A phenylalanine flanked by two arginines on one helix marked this site on the LPS-assembly lipoprotein, offering a 68-residue minibinder a greasy ring amid positive charge. Every structure and binding outcome described here was computed, not measured.

The target sequence: MSSFNRRTLMLSLAALSACGFTPAYGPDGPAKGLRGQIQVDAPTDRNGFDFVRRLEERLGRADAAQYKLSYTLNLSEDDLAITPAQEITRYNVLGTAQFTLQNVGTGEIVTSGTVSNFTSYSATGTTVSTQTAKRAAYARLMIILADQITTRLIGTSGAWMK

The starting binder: DILLYYFIKYLIERLKEIREEQKKNGEYDENFIDKNDIEFAEYNLELVGKGSKKAAEVALKFIAEILQ

Here is the predicted structure of the unmutated complex.
Amino acid sequence: MSSFNRRTLMLSLAALSACGFTPAYGPDGPAKGLRGQIQVDAPTDRNGFDFVRRLEERLGRADAAQYKLSYTLNLSEDDLAITPAQEITRYNVLGTAQFTLQNVGTGEIVTSGTVSNFTSYSATGTTVSTQTAKRAAYARLMIILADQITTRLIGTSGAWMK
Amino acid sequence: DILLYYFIKYLIERLKEIREEQKKNGEYDENFIDKNDIEFAEYNLELVGKGSKKAAEVALKFIAEILQ
């Protein structure tokens, strides 16, 4: 009884030790100096709002931003998602986000790129359940794309952040 | 632009009232006003308060689309 609890605790500690953690006083994780340094362009529609809100959650709200993040969202639905057993019972929501990060003081584009992903929703069930699933799929996609951009910016920040 | 700010604020309060009635009546169809719709409208209202005419256009268009 107690040995099982001890083993579970020990396994948890071993997992932490095996991961190669960043010391509290060593070089900070790549995101520490980044937080609050990026101003994201204001969204003009609901999908953009979900996207920007997630970016701001991850990157922090800028107070005196040194960088400006611009983006273009391109969203579509795949009308060829067909199962072998049924006609169309599922739709893919496809998204591409192009982004540029510009140093505000110099005007230099310090990094740019494109991220893409998809989510899906079921077209089975009632009209209400399908609309709810569709809205959720778009919202999840915005979060995925924002997270991909955030990870890219953090991962490359050693090369462009000064 | 003070009048525009309070007009948009009034419209947002109307959206909240409609949403509460939709919830009370169980009306979760395609016309349902979800929480994030309200949050987006309020985000733009904040920018209107800071003088953004673009945010006013965005808010009014969005609210009109919801009430359509």

The binder's second helix laid Glu39, Phe40 and Tyr43 against that ring, the target's Phe49, while its acidic residues paired with the target's Arg46 and Arg53. Each new design was made by mutating the incumbent, the best binder so far, and was compared with it.

The first design put phenylalanine in place of Tyr43, which rested against the target's Pro43 and Phe49. So edited, the binder was predicted to bind less strongly, and it could not be placed reliably on the target. The missing hydroxyl apparently mattered, though the starting contacts did not show why.

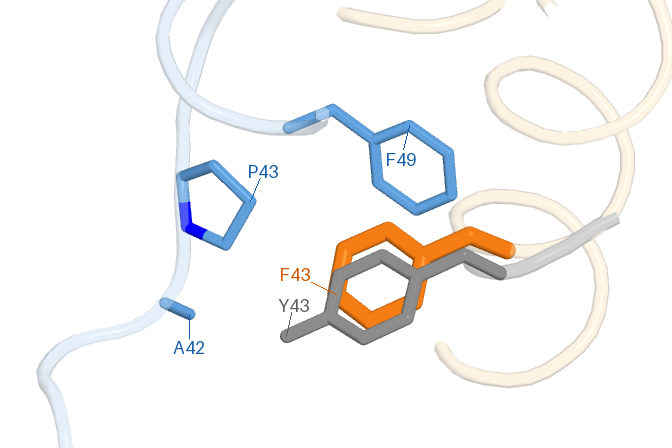
Phenylalanine (orange) in place of Tyr43 (gray), with the target's Ala42, Pro43 and Phe49 in blue. In every panel, a dashed line is a polar contact in that particular model; only those that persist from model to model count as bonds in the text.

Next came serine in place of Asp29, which grazed the target's Val128 and Arg135, and glutamine in place of Asn36, which touched the target's Arg46 and hydrogen-bonded to its Arg53. Predicted binding held about steady, and the incumbent stayed. In a shifted pose, only the Val128 and Arg46 contacts remained, suggesting that the hydrogen bond was worth little.

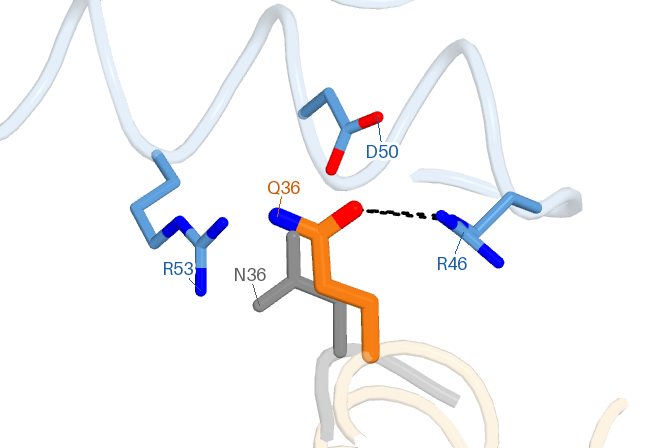
Glutamine in place of Asn36, with the target's Arg46, Asp50 and Arg53.

Aspartate in place of Glu39 shortened a side chain that lay against the target's Phe49 and formed a salt bridge with its Arg53. Computed binding was judged about equivalent, and the mutation was not kept. The binder shifted but preserved both contacts, so either acid seemed able to serve.

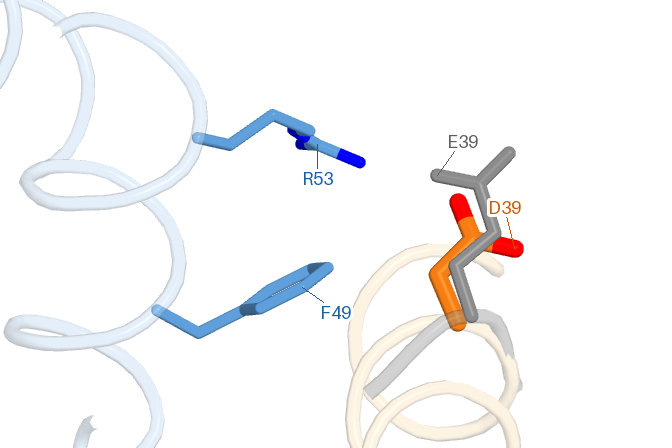
Aspartate in place of Glu39, with the target's Phe49 and Arg53.

Glutamate in place of Asn36 revisited the contact with the target's Arg46 and Arg53. Modeling suggested that the binder gained affinity, and this became the incumbent. The pose moved, leaving Glu36 against Arg46 without the hydrogen bond to Arg53. No salt bridge appeared there, but a negative charge near two arginines plausibly helped.

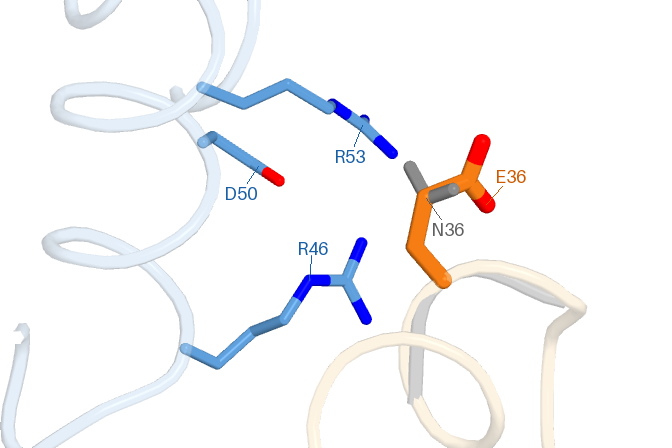
Glutamate in place of Asn36, with the target's Arg46, Asp50 and Arg53, the old binder overlaid on the new pose.

Leucine in place of Glu30 came with methionine in place of Asn44. Glu30 had touched the target's Gln131 and made a backbone hydrogen bond to its Arg135, while Asn44 only brushed the target's Pro43. This binder was predicted to bind far more strongly, and both mutations were carried forward.

Leu30 settled against the target's Val128 and Gln131, and Met44 against its Pro43. The pose shifted too: the binder's Tyr43 now touched and hydrogen-bonded to the target's Glu56, and the binder's Glu46 formed a salt bridge with the target's Arg61. Burying nonpolar surface and adding these polar links probably helped, though this design alone could not divide the credit between the mutations.

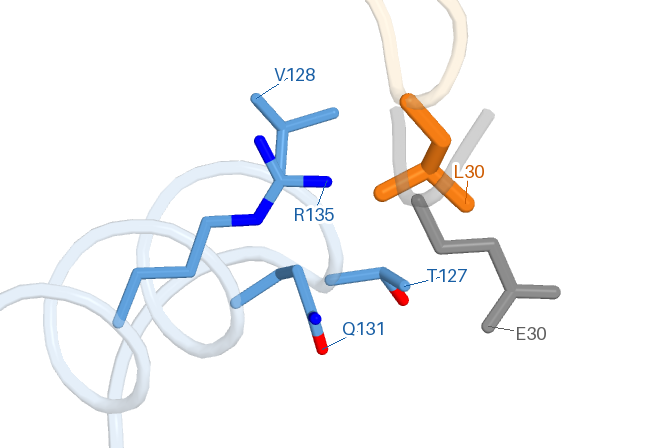
Leucine in place of Glu30, with the target's Thr127, Val128, Gln131 and Arg135.

Aspartate was then tried in place of Glu46, the partner of the target's Arg61, with isoleucine in place of Val58, which met the target's Thr44 from the third helix. Predicted binding dropped. Ile58 kept its contact, but Asp46 found no lasting partner and Met44 left the target's Pro43. The shorter acid may have lacked the reach.

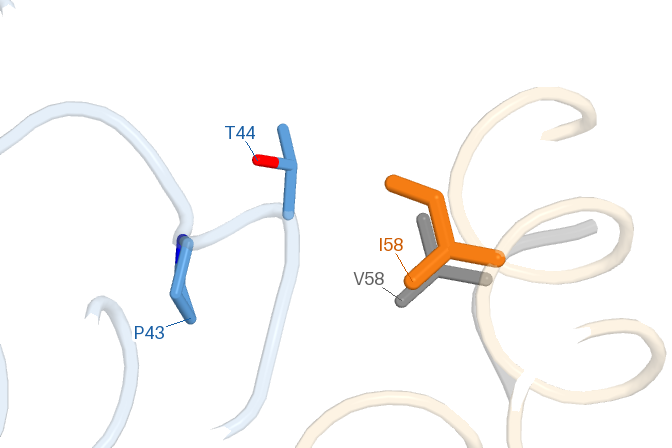
Isoleucine in place of Val58, with the target's Pro43 and Thr44.

In the binder's loop, glycine went in place of Asp29, which skimmed the target's Val128, and glutamate in place of Leu30, which leaned on the target's Val128 and Gln131. Computed binding came out about equal, leaving the incumbent in place. Glu30 touched Gln131, and both it and the binder's Phe32 made backbone hydrogen bonds to the target's Arg135. Either these compensated, or Met44 had supplied much of the earlier gain.

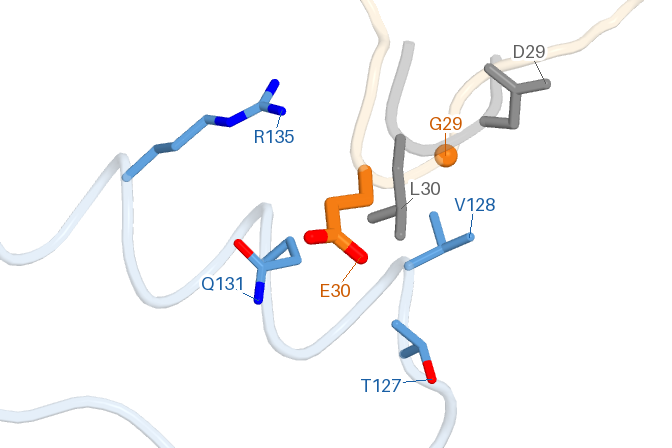
Glutamate in place of Leu30 and glycine in place of Asp29, with the target's Thr127, Val128, Gln131 and Arg135.

Another design combined phenylalanine in place of Leu30, beside the target's Val128 and Gln131, with aspartate in place of Glu36, beside its Arg46. Modeling suggested that affinity was roughly retained, and neither was adopted. Phe30 held only Gln131. Asp36 formed salt bridges with the target's Arg46 and Arg53 but sat near its Asp50, so gains and losses may have canceled.

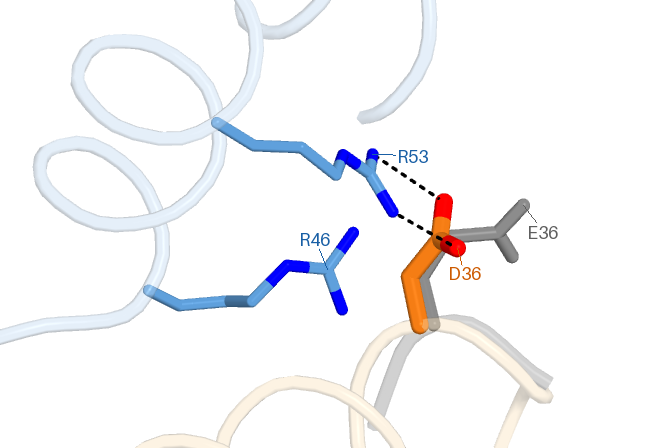
Aspartate in place of Glu36, with the target's Arg46 and Arg53.

Glutamate in place of Val58 changed the residue resting on the target's Thr44. The binder was expected to bind far less strongly. Glu58 lay against the target's Asp45 in a shifted pose. Tyr43 gained a hydrogen bond to the backbone of the target's Pro43 but lost its hold on the target's Glu56, and Glu36 left the target's Arg46. Trading a nonpolar contact for an acid beside another acid likely unsettled the interface.

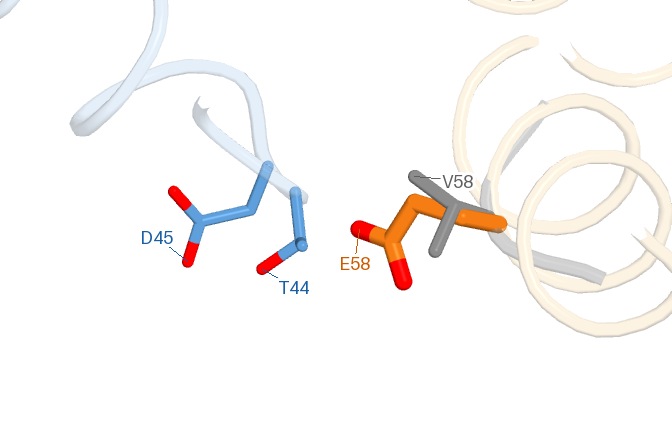
Glutamate in place of Val58, with the target's Thr44 and Asp45, the old binder overlaid on the new pose.

Tryptophan was tried in place of Glu39, which engaged the target's Phe49 and Arg53, with glutamate in place of Lys50, a positive charge near the target's Arg61. Modeled binding fell. Trp39 touched both of the glutamate's partners but could form no salt bridge, and Glu50 made no stable contact. Losing the bridge perhaps outweighed any relief from repulsion.

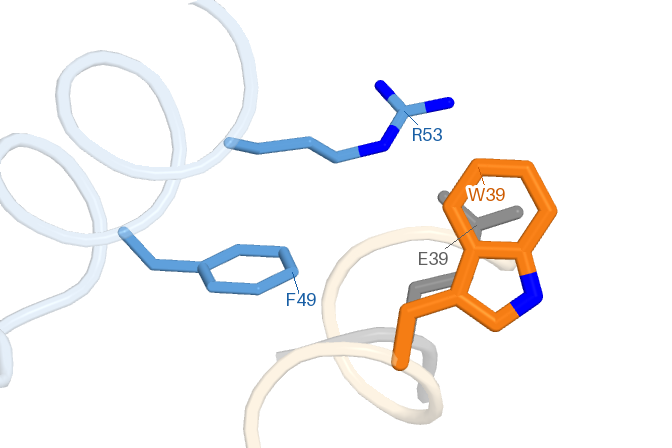
Tryptophan in place of Glu39, with the target's Phe49 and Arg53.

Valine in place of Leu30, at the target's Val128 and Gln131, accompanied arginine in place of Glu39, at its Phe49 and Arg53. Computed binding was judged worse. Val30 preserved the loop's contacts and Arg39 still met Phe49, but it brought positive charge close to Arg53. That repulsion was the likely cost, even though the binder's Glu36 picked up a salt bridge to Arg53.

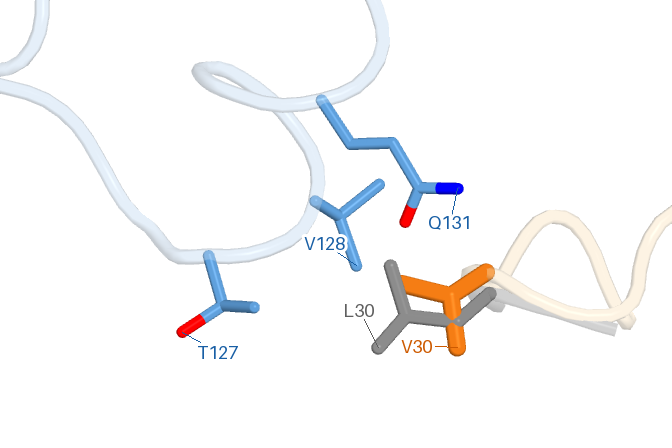
Valine in place of Leu30, with the target's Thr127, Val128 and Gln131.

Glutamine in place of Leu30 and serine in place of Val58 brought polar groups to the contacts with the target's Val128, Gln131 and Thr44. Modeling suggested a large loss of affinity. Gln30 kept only Gln131, Ser58 scarcely reached Thr44, and Tyr43 parted from the target's Glu56 as the pose shifted. Since position 30 had already tolerated a polar residue, serine was the likelier cause.

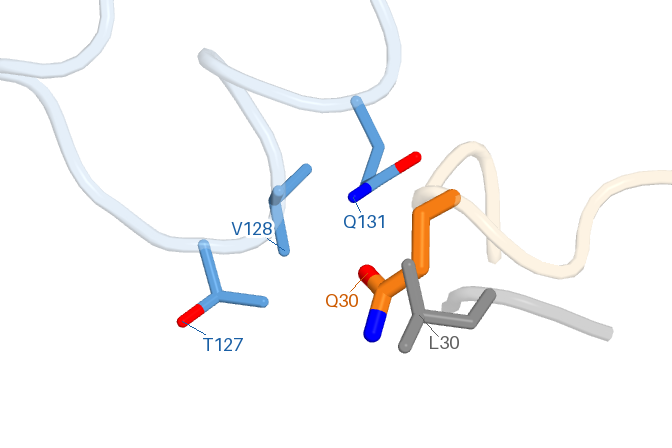
Glutamine in place of Leu30, with the target's Thr127, Val128 and Gln131.

Arginine went in place of Met44, which covered the target's Pro43, and aspartate in place of Glu46, which paired with its Arg61. This binder was predicted to bind far more weakly, and no dependable pose emerged. A charged group may suit the proline's nonpolar ring poorly, but the shortened acid could also have contributed.

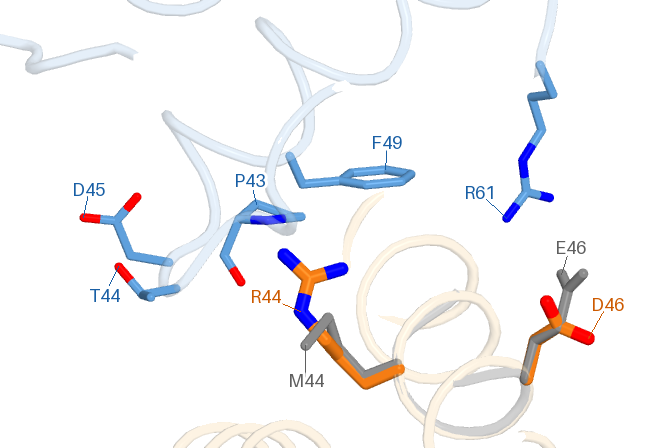
Arginine in place of Met44 and aspartate in place of Glu46, overlaid on the earlier pose by the target's Pro43, Phe49 and Arg61.

Glutamate in place of Asp37, a salt-bridge partner of the target's Arg46, was tried with leucine in place of Tyr43, which spanned the target's Pro43, Phe49 and Glu56. Predicted binding dropped sharply, and the binder's placement became uncertain. Leucine lacks tyrosine's ring and hydroxyl, a plausible explanation, although the longer acid was never tested alone.

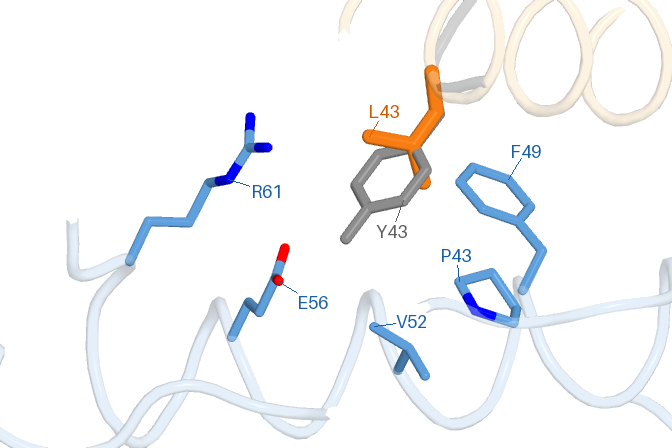
Leucine in place of Tyr43, overlaid on the earlier pose by the target's Pro43, Phe49 and Glu56.

Tryptophan in place of Met44 was paired with aspartate in place of Glu46, again altering the contacts with the target's Pro43 and Arg61. Computed binding was judged far worse, with no trustworthy pose to inspect. The rigid, bulky ring may not have fitted where flexible methionine did, though its effect could not be separated from the aspartate's.

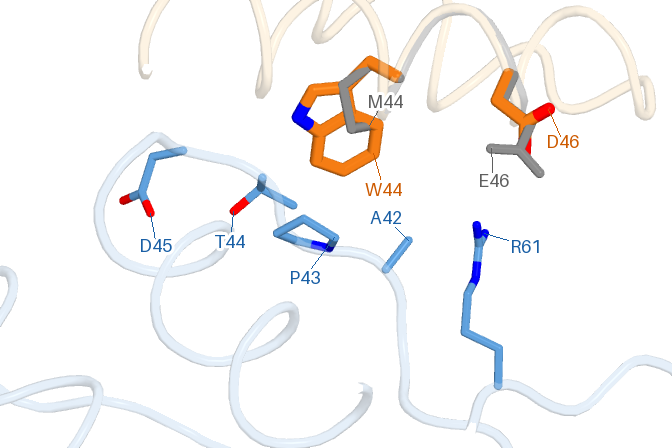
Tryptophan in place of Met44 and aspartate in place of Glu46, overlaid on the earlier pose by the target's Pro43, Thr44 and Arg61.

Serine in place of Asp34 changed a loop residue that formed salt bridges with the target's Arg46 and Arg135. Modeling suggested that the binder lost affinity. Ser34 hydrogen-bonded to both arginines, and the binder's Phe62 gained contact with Arg46 as Glu36 lost it. Neutral hydrogen bonds were apparently a poor substitute for paired charges.

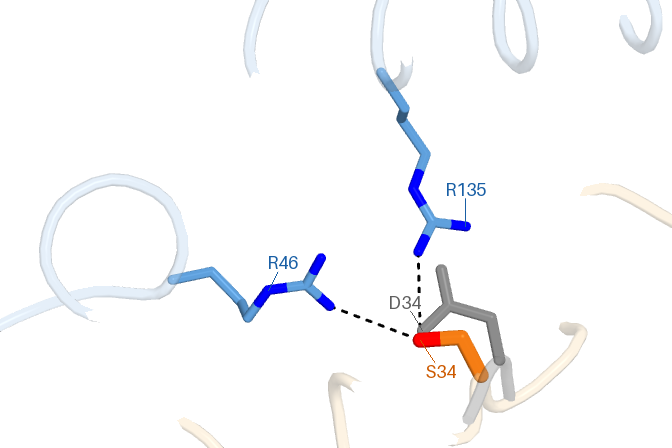
Serine in place of Asp34, with the target's Arg46 and Arg135.

Tyrosine went in place of Glu36, which lay along the target's Arg46, and glutamate in place of Leu47, which lightly touched its Ala42 and Arg61. The binder was predicted to bind far less strongly and could not be positioned with confidence. Removing an acid near the arginines or adding charge at the leucine's position might have been responsible, but no contacts could settle it.

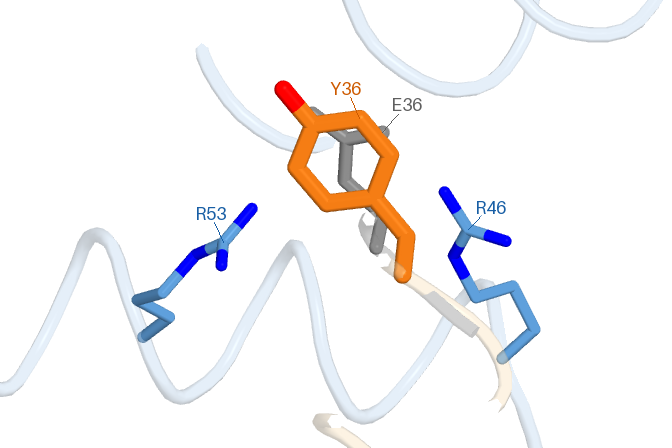
Tyrosine in place of Glu36, with the target's Arg46 and Arg53.

The best design overall carried leucine in place of Glu30, glutamate in place of Asn36 and methionine in place of Asn44. It was predicted to bind far better than the starting binder, with a confidently modeled interface.

Its sequence: DILLYYFIKYLIERLKEIREEQKKNGEYDLNFIDKEDIEFAEYMLELVGKGSKKAAEVALKFIAEILQ

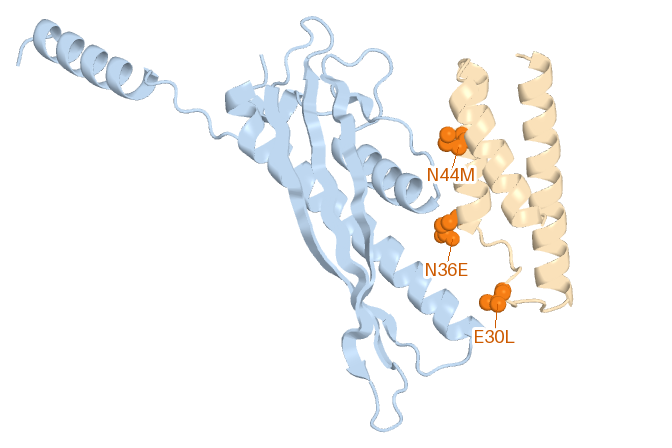
The final complex, with the target pale blue, the binder pale orange and the side chains that differ from the start as orange spheres.

The predictions favored a binder that covered the target's Phe49 and Pro43 with a largely nonpolar core: Phe40, a flexible Met44, and Tyr43, whose hydroxyl could reach the target's Glu56. A small hydrophobic residue such as Val58 suited the target's Thr44. Around this core they favored acids, at binder positions 34, 36, 37 and 39 for the target's Arg46, Arg53 and Arg135, and a full-length glutamate at 46 for its Arg61. Binder position 30 was comparatively forgiving.

The changes to avoid, by these predictions, were removing the hydroxyl from Tyr43, neutralizing Asp34 and putting an acid at 58. Less certainly, because the mutations came in pairs, they also disfavored serine at 58, arginine or tryptophan at 39 or 44, and tyrosine at 36 combined with glutamate at 47.